# A nanobody interface on pyridoxamine 5'-phosphate oxidase

The surface that this nanobody covers on pyridoxamine 5'-phosphate oxidase from Actinomycetes consists mostly of β-strands and the loops beside them. It presents a phenylalanine and a series of aliphatic side chains, interspersed with aspartates and histidines. All the structures and binding outcomes described here are computed, and none has been measured.

Target sequence: MSVKVDLDRLSGTLADFTFAYLVTVGDDFRAHTVAVSPVLSGGTFDVGPVGNGTRRNTSAHPDVTLVWPPHDPGGHSLIVDGRGRVDGDAVTVTPVGAVLHRPAPT

Starting nanobody sequence: QVQLQESGGGLVQAGGSLRLSCAASGYTVSFKLSGWYRQAPGKEREFVAAISLSGSTKYADSVKGRFTISRDNAKNTVYLQMNSLKPEDTAVYYCAAASLGPNPGTYWGQGTQVTVSS

Predicted structure:
Amino acid sequence: MSVKVDLDRLSGTLADFTFAYLVTVGDDFRAHTVAVSPVLSGGTFDVGPVGNGTRRNTSAHPDVTLVWPPHDPGGHSLIVDGRGRVDGDAVTVTPVGAVLHRPAPT
Amino acid sequence: QVQLQESGGGLVQAGGSLRLSCAASGYTVSFKLSGWYRQAPGKEREFVAAISLSGSTKYADSVKGRFTISRDNAKNTVYLQMNSLKPEDTAVYYCAAASLGPNPGTYWGQGTQVTVSS
Repeated sequence: MSVKVDLDRLSGTLADFTFAYLVTVGDDFRAHTVAVSPVLSGGTFDVGPVGNGTRRNTSAHPDVTLVWPPHDPGGHSLIVDGRGRVDGDAVTVTPVGAVLHRPAPT
Repeated sequence: QVQLQESGGGLVQAGGSLRLSCAASGYTVSFKLSGWYRQAPGKEREFVAAISLSGSTKYADSVKGRFTISRDNAKNTVYLQMNSLKPEDTAVYYCAAASLGPNPGTYWGQGTQVTVSS
């Protein structure tokens, strides 16, 4: 279940979240996930330094996703789809869309 | 639920051309990456080509200049145009797609045989 988040309201929405996972894809079509602490500045996330595999994936396949898990059990995840860029050891992500997502009740 | 189905494989003489298609069916998710792998007998699967949702493409060095990947979003279909085929291109070609949403996933087709004769 997903609710769209306008990108210009993103910093307010982020106040309820702490850390994220950066999800990238390699040539093997497998998702690679690493924990990150992104900082939003000027409409772009500075994800900070990441490992070589994440940088390789991002350079090869720049459509990436950031996922902030729920702060509380049963809460929403914040999911930001964006375009990643490698700069040295670091990655930045320019958002293209965002949603609040909660798994359907079971 | 999501299925990928390849078509367009077959037998072709060296120097010839084939066009592979990969159609997605079931409930459609947005794939961040779609593409092709191939596997020759006795070898590991190898990357051939990929196209991202934004249209960026990547090719294995062995196929650059001969193969072209493209997509038709209206038909949920990805194509691999294979020109100047060589016997070394003989393999089963697999369509692949990746989603990176809240439930990331990798999807594979059943494969289509491409045989390039001398």

In the starting model, the target's Phe29 is surrounded by binder residues: Leu33 of CDR1, Tyr37 and Phe47 of the framework, and Ala96, Ala98 and Thr106 of CDR3. The binder's Leu100 and Pro102 extend the contact across the target's strands. Among the polar contacts, binder Lys32 and Lys58 form salt bridges with target Asp81 and Asp27, respectively, while binder Ser52 and Ser54 hydrogen-bond to target Asp63.

Each variant is made from the running best, initially the starting design, and is compared with it. Edits always refer to the binder.

## The CDR1 and CDR2 face

Introduced together into CDR2, Ala50→Ile, Leu53→Ser and Ser54→Gly give a predicted affinity that is severely compromised. Beforehand, Ala50 only grazes target Phe29 and His61, Leu53 grazes target Asp63, and Ser54 hydrogen-bonds to that aspartate. The variant cannot be placed reliably on the target. Glycine removes a hydroxyl and isoleucine may crowd a small space, but the effects of the edits cannot be separated, and none is kept.

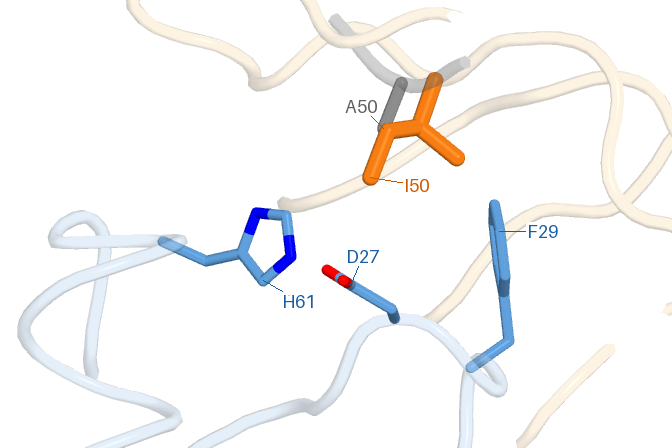
Ala50→Ile is shown beside target Asp27, Phe29 and His61, with the old side chain in gray, the new one in orange and the target's residues in blue. Only one of the repeated predictions is pictured each time, with dashes for its possible hydrogen bonds; a bond that most other predictions lack is treated as absent in the text.

Given Leu33→Asp in CDR1, the variant is expected to fall far short of the running best in binding the target. The leucine rests against target Val25, Phe29 and His61, whereas the aspartate variant yields no dependable model of the complex. A carboxylate in this largely nonpolar setting would probably shed water with little compensation. Leu33 stays.

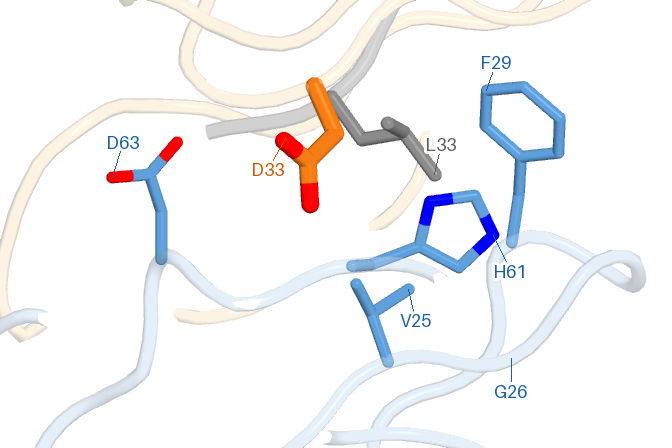
Leu33→Asp is shown with the variant laid onto the earlier design's pose, among target Val25, Gly26, Phe29, His61 and Asp63.

Predicted binding after Ser56→Val in CDR2 is much stronger. The serine has no lasting contact with the target, but the valine lies against target Pro62, and the backbone of binder Leu53 gains a hydrogen bond to target Asp63. A small branched hydrocarbon suits the nonpolar proline ring, and their contact may help seat the rest of the loop. This variant becomes the running best.

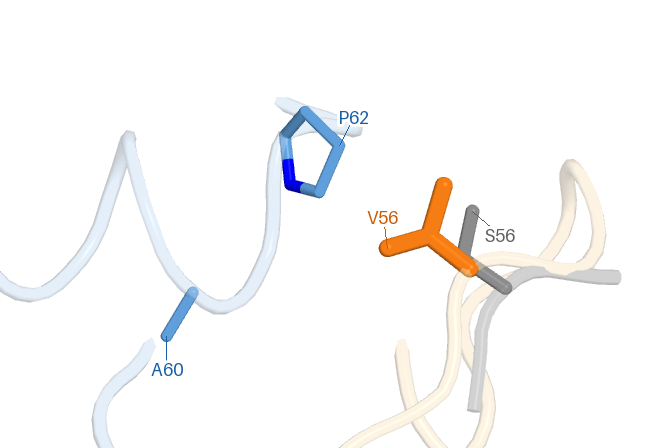
Ser56→Val is shown beside target Ala60 and Pro62.

If Gly35→Ala is made in CDR1, binding to the target is predicted to be far poorer. The glycine makes only glancing contact with target Phe29, and with alanine no convincing bound arrangement emerges. The edit adds just a methyl group, which suggests that the absence of a side chain leaves necessary room for the ring or for the binder residues around it. Gly35 is retained.

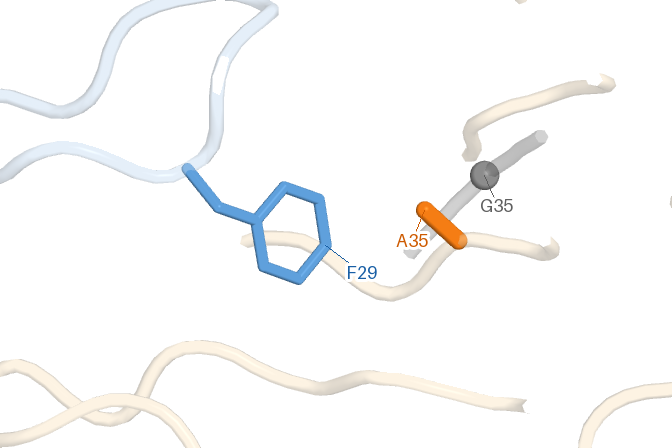
Gly35→Ala is shown next to target Phe29.

Introduced into CDR2, Ser52→His gives a computed affinity that is greatly reduced. The serine sits against target Asp63 and hydrogen-bonds to it, while the histidine variant has no well-defined position on the target. Histidine can also donate a hydrogen bond, so the likely difficulty is fitting its ring where a short hydroxyl side chain sits. The edit is discarded.

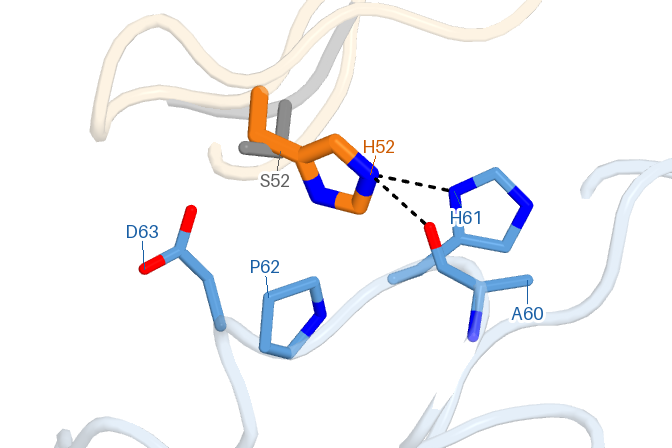
Ser52→His is shown with target Ala60, His61, Pro62 and Asp63.

## CDR3 and the flanks of the interface

Given Pro102→Leu in CDR3, the variant is expected to surpass the running best in binding the target. The proline contacts target Ile79 and His101. Leucine keeps these partners and also reaches target Val67 and Ser77, so its longer side chain appears to cover this mostly nonpolar patch of strand more fully. Leu102 joins Val56 in the running best.

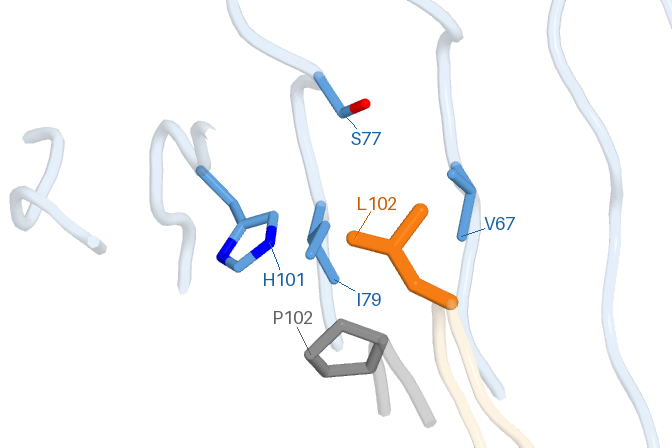
Pro102→Leu is shown against target Val67, Ser77, Ile79 and His101.

Modelled binding after Lys58→Leu in CDR2 is much weaker. The lysine lies along target Asp27 and His61 and forms a salt bridge with the aspartate. With leucine, the model settles on no trustworthy complex. Leucine preserves some of the lysine's hydrocarbon character but lacks its reach and charge, so the missing ion pair is a plausible cause. Lys58 remains.

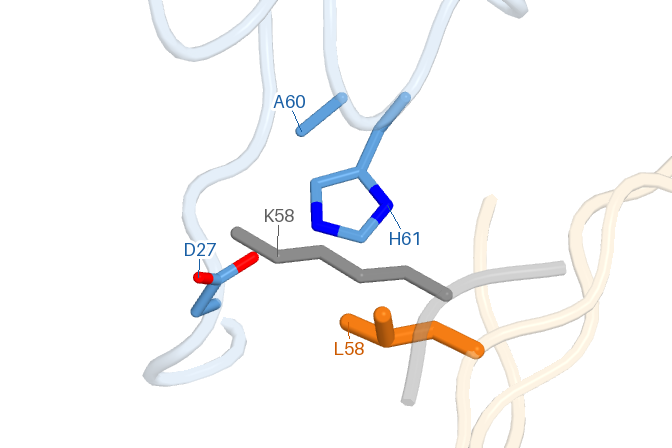
Lys58→Leu is shown near target Asp27, Ala60 and His61.

If Ser30→Asp is made in CDR1, binding to the target is predicted to be comparable. Neither side chain holds a steady contact with the target, and the new charge presumably stays in solvent. The running best is unchanged.

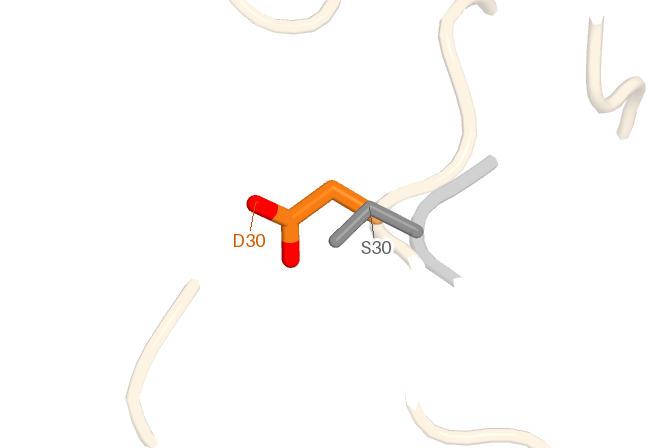
Ser30→Asp is shown with no target residue close enough to be drawn.

Introduced together, Ser30→Asp in CDR1 and Ser99→Thr and Asn103→Ser in CDR3 give a predicted affinity that is essentially conserved. None of these positions engages the target consistently, before or after. Binder residues 99 and 103 adjoin Leu100 and Leu102, which illustrates how a loop can place tolerant positions directly beside contacting ones. The variant is not adopted.

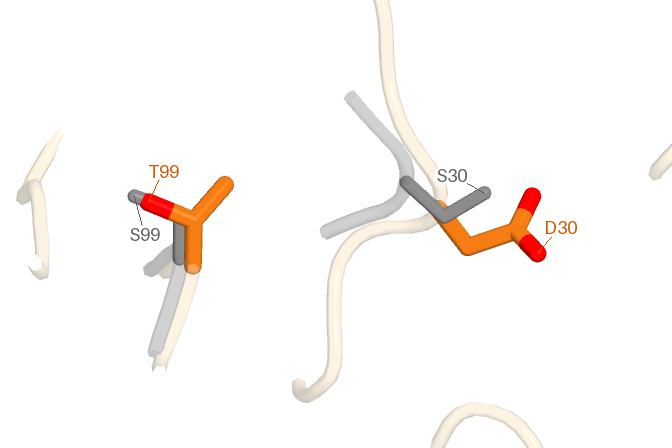
Ser30→Asp and Ser99→Thr are shown with no target residue near enough to appear.

Given Ala98→Lys in CDR3, the variant is expected to bind far less well than the running best. The alanine's methyl group touches target Phe29, and the lysine variant cannot be positioned with any certainty. A long, charged side chain probably does not fit within the close packing around this ring. Ala98 is kept.

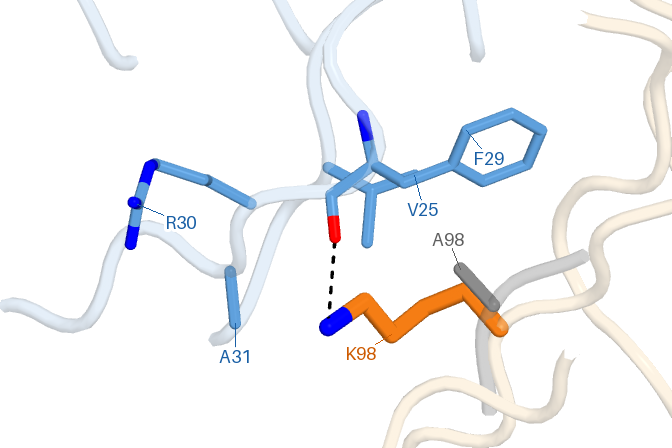
Ala98→Lys is shown with target Val25, Phe29, Arg30 and Ala31.

Computed binding after Leu102→Gln in CDR3 is much weaker. Glutamine still contacts target Ile79 and His101, meets target Val99 and hydrogen-bonds to target Ser2, but gives up the leucine's contacts with target Val67 and Ser77. Elsewhere, binder Phe47 parts from target Asp27, and binder Pro104 from target Ala31. The new hydrogen bond apparently does not repay the loss of nonpolar packing, and Leu102 stays.

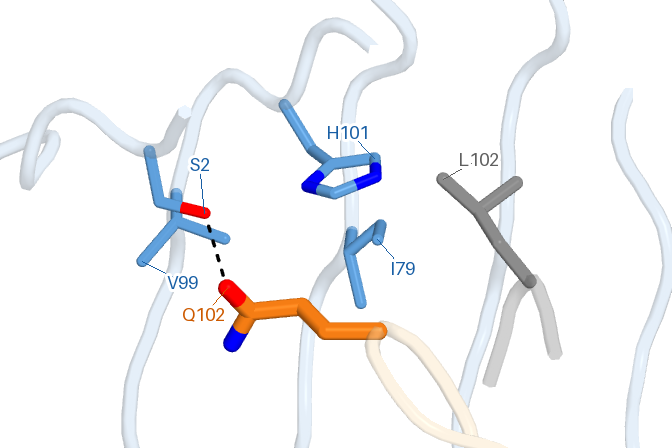
Leu102→Gln is shown with the old binder laid onto the new pose, near target Ser2, Ile79, Val99 and His101.

If Leu100→Asp is made in CDR3, binding to the target is expected to be far poorer. In the running best, the leucine nestles among target Val23, Thr24, Ala31 and Val64, and no reliable binding mode is found once it is replaced. As at binder position 33, the likely penalty comes from putting a shorter, charged side chain on a hydrophobic surface. The edit is rejected.

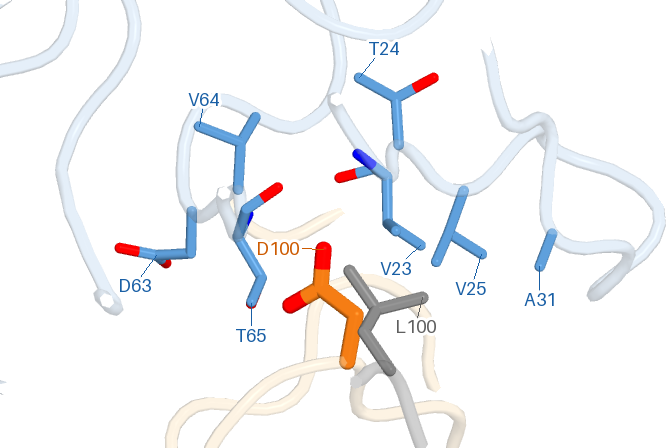
Leu100→Asp is shown among target Val23, Thr24, Val25, Ala31, Asp63, Val64 and Thr65.

## CDR2 and the neighbouring loops

Introduced together, Ser30→Asp in CDR1, Thr57→Pro in CDR2 and Asn103→Ser in CDR3 give a predicted affinity that is improved. The contacts do not explain this, since none of the old or new residues steadily touches the target. Proline restricts the backbone and might stabilise the stretch between binder Val56 and Lys58, and the other two edits have appeared in neutral variants. Thr57→Pro is not tested alone, however, so the gain belongs to the combination. All three edits are carried forward.

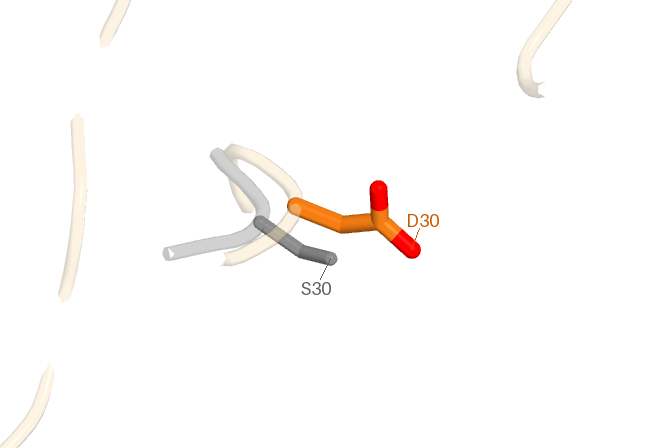
Ser30→Asp is shown without target residues, as none lies close enough to be drawn.

Given Lys58→Phe in CDR2, the variant is expected to fall short of the running best in binding the target. The ring keeps contact with target His61 and adds target Arg56 and Ala60, but the packing and salt bridge with target Asp27 disappear. The new contacts may be why the predicted loss is milder than with leucine. Both uncharged replacements fare worse than lysine, which supports the inference that charge pairing matters here. Lys58 is again retained.

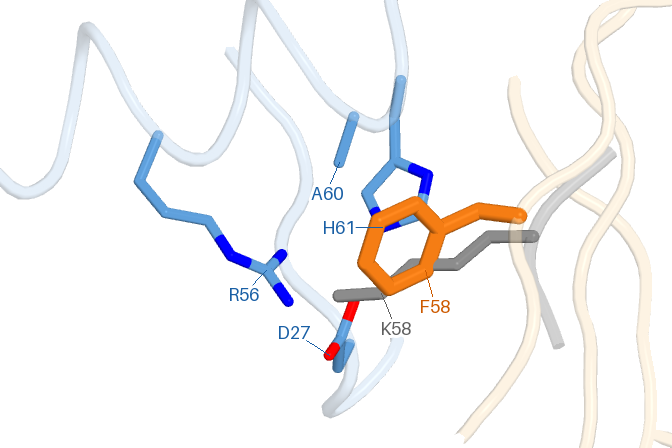
Lys58→Phe is shown with target Asp27, Arg56, Ala60 and His61.

Predicted binding after Leu53→Arg and Val56→Glu in CDR2, together with Gly101→Val in CDR3, is weaker. Arg53 keeps the backbone hydrogen bond to target Asp63 but loses the leucine's packing against it, and Glu56 still touches target Pro62. Val101 fits against target Val23, Thr65 and Val67, which the glycine only brushes, and also reaches target Ile79.

Elsewhere, binder Lys32 no longer lies against target Asp63 and Asp81, binder Pro104 leaves target Ala31, and binder Asp30 comes near the like charge of target Asp81. These changes may outweigh the valine's added contacts, although no single edit can be held responsible. The running best stands.

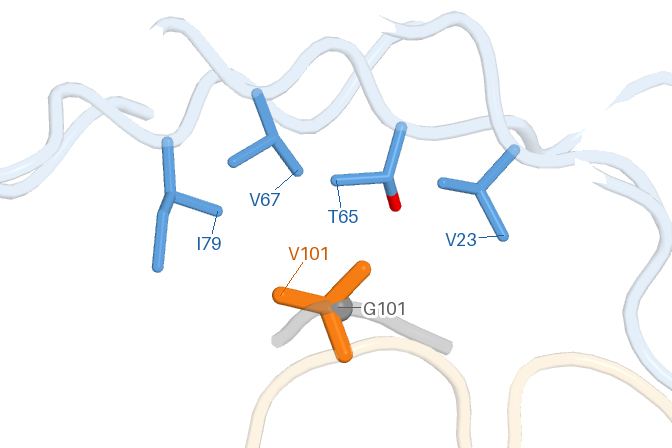
Gly101→Val is shown against target Val23, Thr65, Val67 and Ile79.

If Ser54→Asp is made in CDR2, binding to the target is predicted to be far poorer. The serine hydrogen-bonds to target Asp63 through both backbone and side chain, and also touches target Arg83. The aspartate variant gives no credible bound structure. Although the arginine might seem a suitable partner, the edit replaces a hydrogen-bond donor with a negative charge next to target Asp63, and repulsion probably dominates. Ser54 is kept.

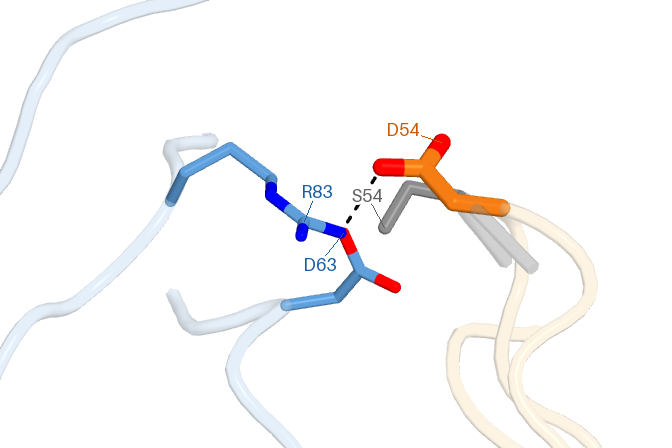
Ser54→Asp is shown beside target Asp63 and Arg83.

Introduced into CDR2, Leu53→Tyr gives a modelled affinity that is about the same. Tyrosine reproduces the leucine's backbone hydrogen bond and packing with target Asp63, although binder Lys32 loses its contact with that aspartate. A bond made by the main chain needs no particular side chain, which may account for the tolerance. The running best keeps Leu53.

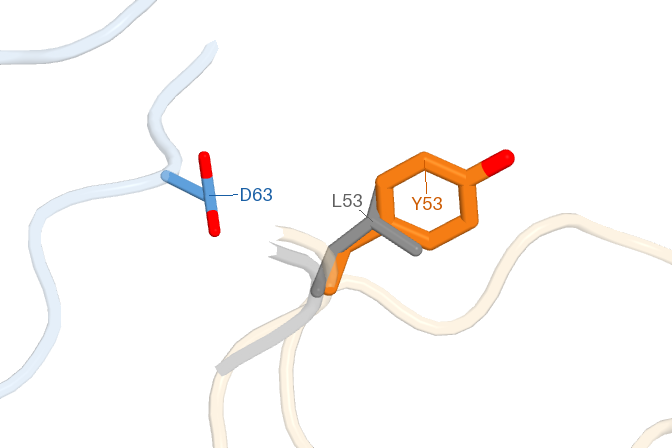
Leu53→Tyr is shown next to target Asp63.

Given Ala98→Phe in CDR3, the variant is expected to fall far below the running best in binding the target. The new ring keeps the alanine's contact with target Phe29 and extends to target Val25 and Ala31. Binder Leu100, however, loses target Thr24 and Ala31 and meets target Thr65, while binder Lys32 gives up packing against target Asp81 and hydrogen-bonds to the same threonine. Taken with the lysine variant at position 98, this suggests that bulk here disturbs neighbouring contacts. The edit is not kept.

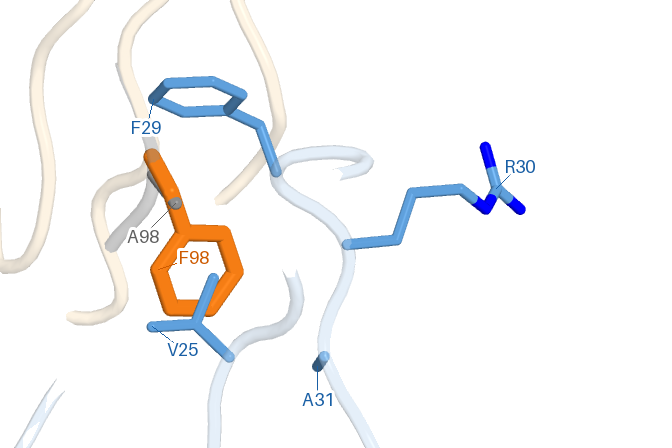
Ala98→Phe is shown with target Val25, Phe29, Arg30 and Ala31.

## The interface as a whole

The best design overall carries Ser30→Asp, Ser56→Val, Thr57→Pro, Pro102→Leu and Asn103→Ser. Its interface is modelled with confidence, and it is predicted to bind much better than the starting design.

Final nanobody sequence: QVQLQESGGGLVQAGGSLRLSCAASGYTVDFKLSGWYRQAPGKEREFVAAISLSGVPKYADSVKGRFTISRDNAKNTVYLQMNSLKPEDTAVYYCAAASLGLSPGTYWGQGTQVTVSS

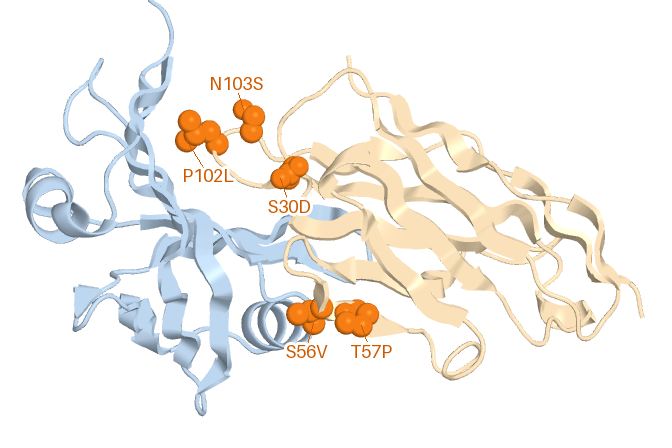
The whole final complex is shown with the target in pale blue, the binder in pale orange and the side chains that differ from the start as orange spheres.

The predictions favor a binder that encloses target Phe29 without crowding it. Binder Leu33, Tyr37, Phe47, Ala50, Ala96 and Thr106 line this site, and positions 35 and 98 appear to need their small glycine and alanine. Nonpolar side chains are preferred where the binder meets nonpolar surface: leucine at 100 and 102 over the target's strands, and valine at 56 against target Pro62.

For the target's aspartates, the predictions favor small hydroxyl side chains at binder positions 52 and 54, facing target Asp63, and lysine at 58, facing target Asp27. Binder Lys32 pairs with target Asp81, although no edit tests it directly. Binder positions 30, 57, 99 and 103 make no steady contact and accept the changes tried, and position 53 accepts tyrosine. The predictions argue against acidic residues at binder positions 33, 54 and 100, a polar amide at 102, loss of the positive charge at 58, and added bulk at 35, 52 or 98, even when the larger side chain makes new contacts of its own.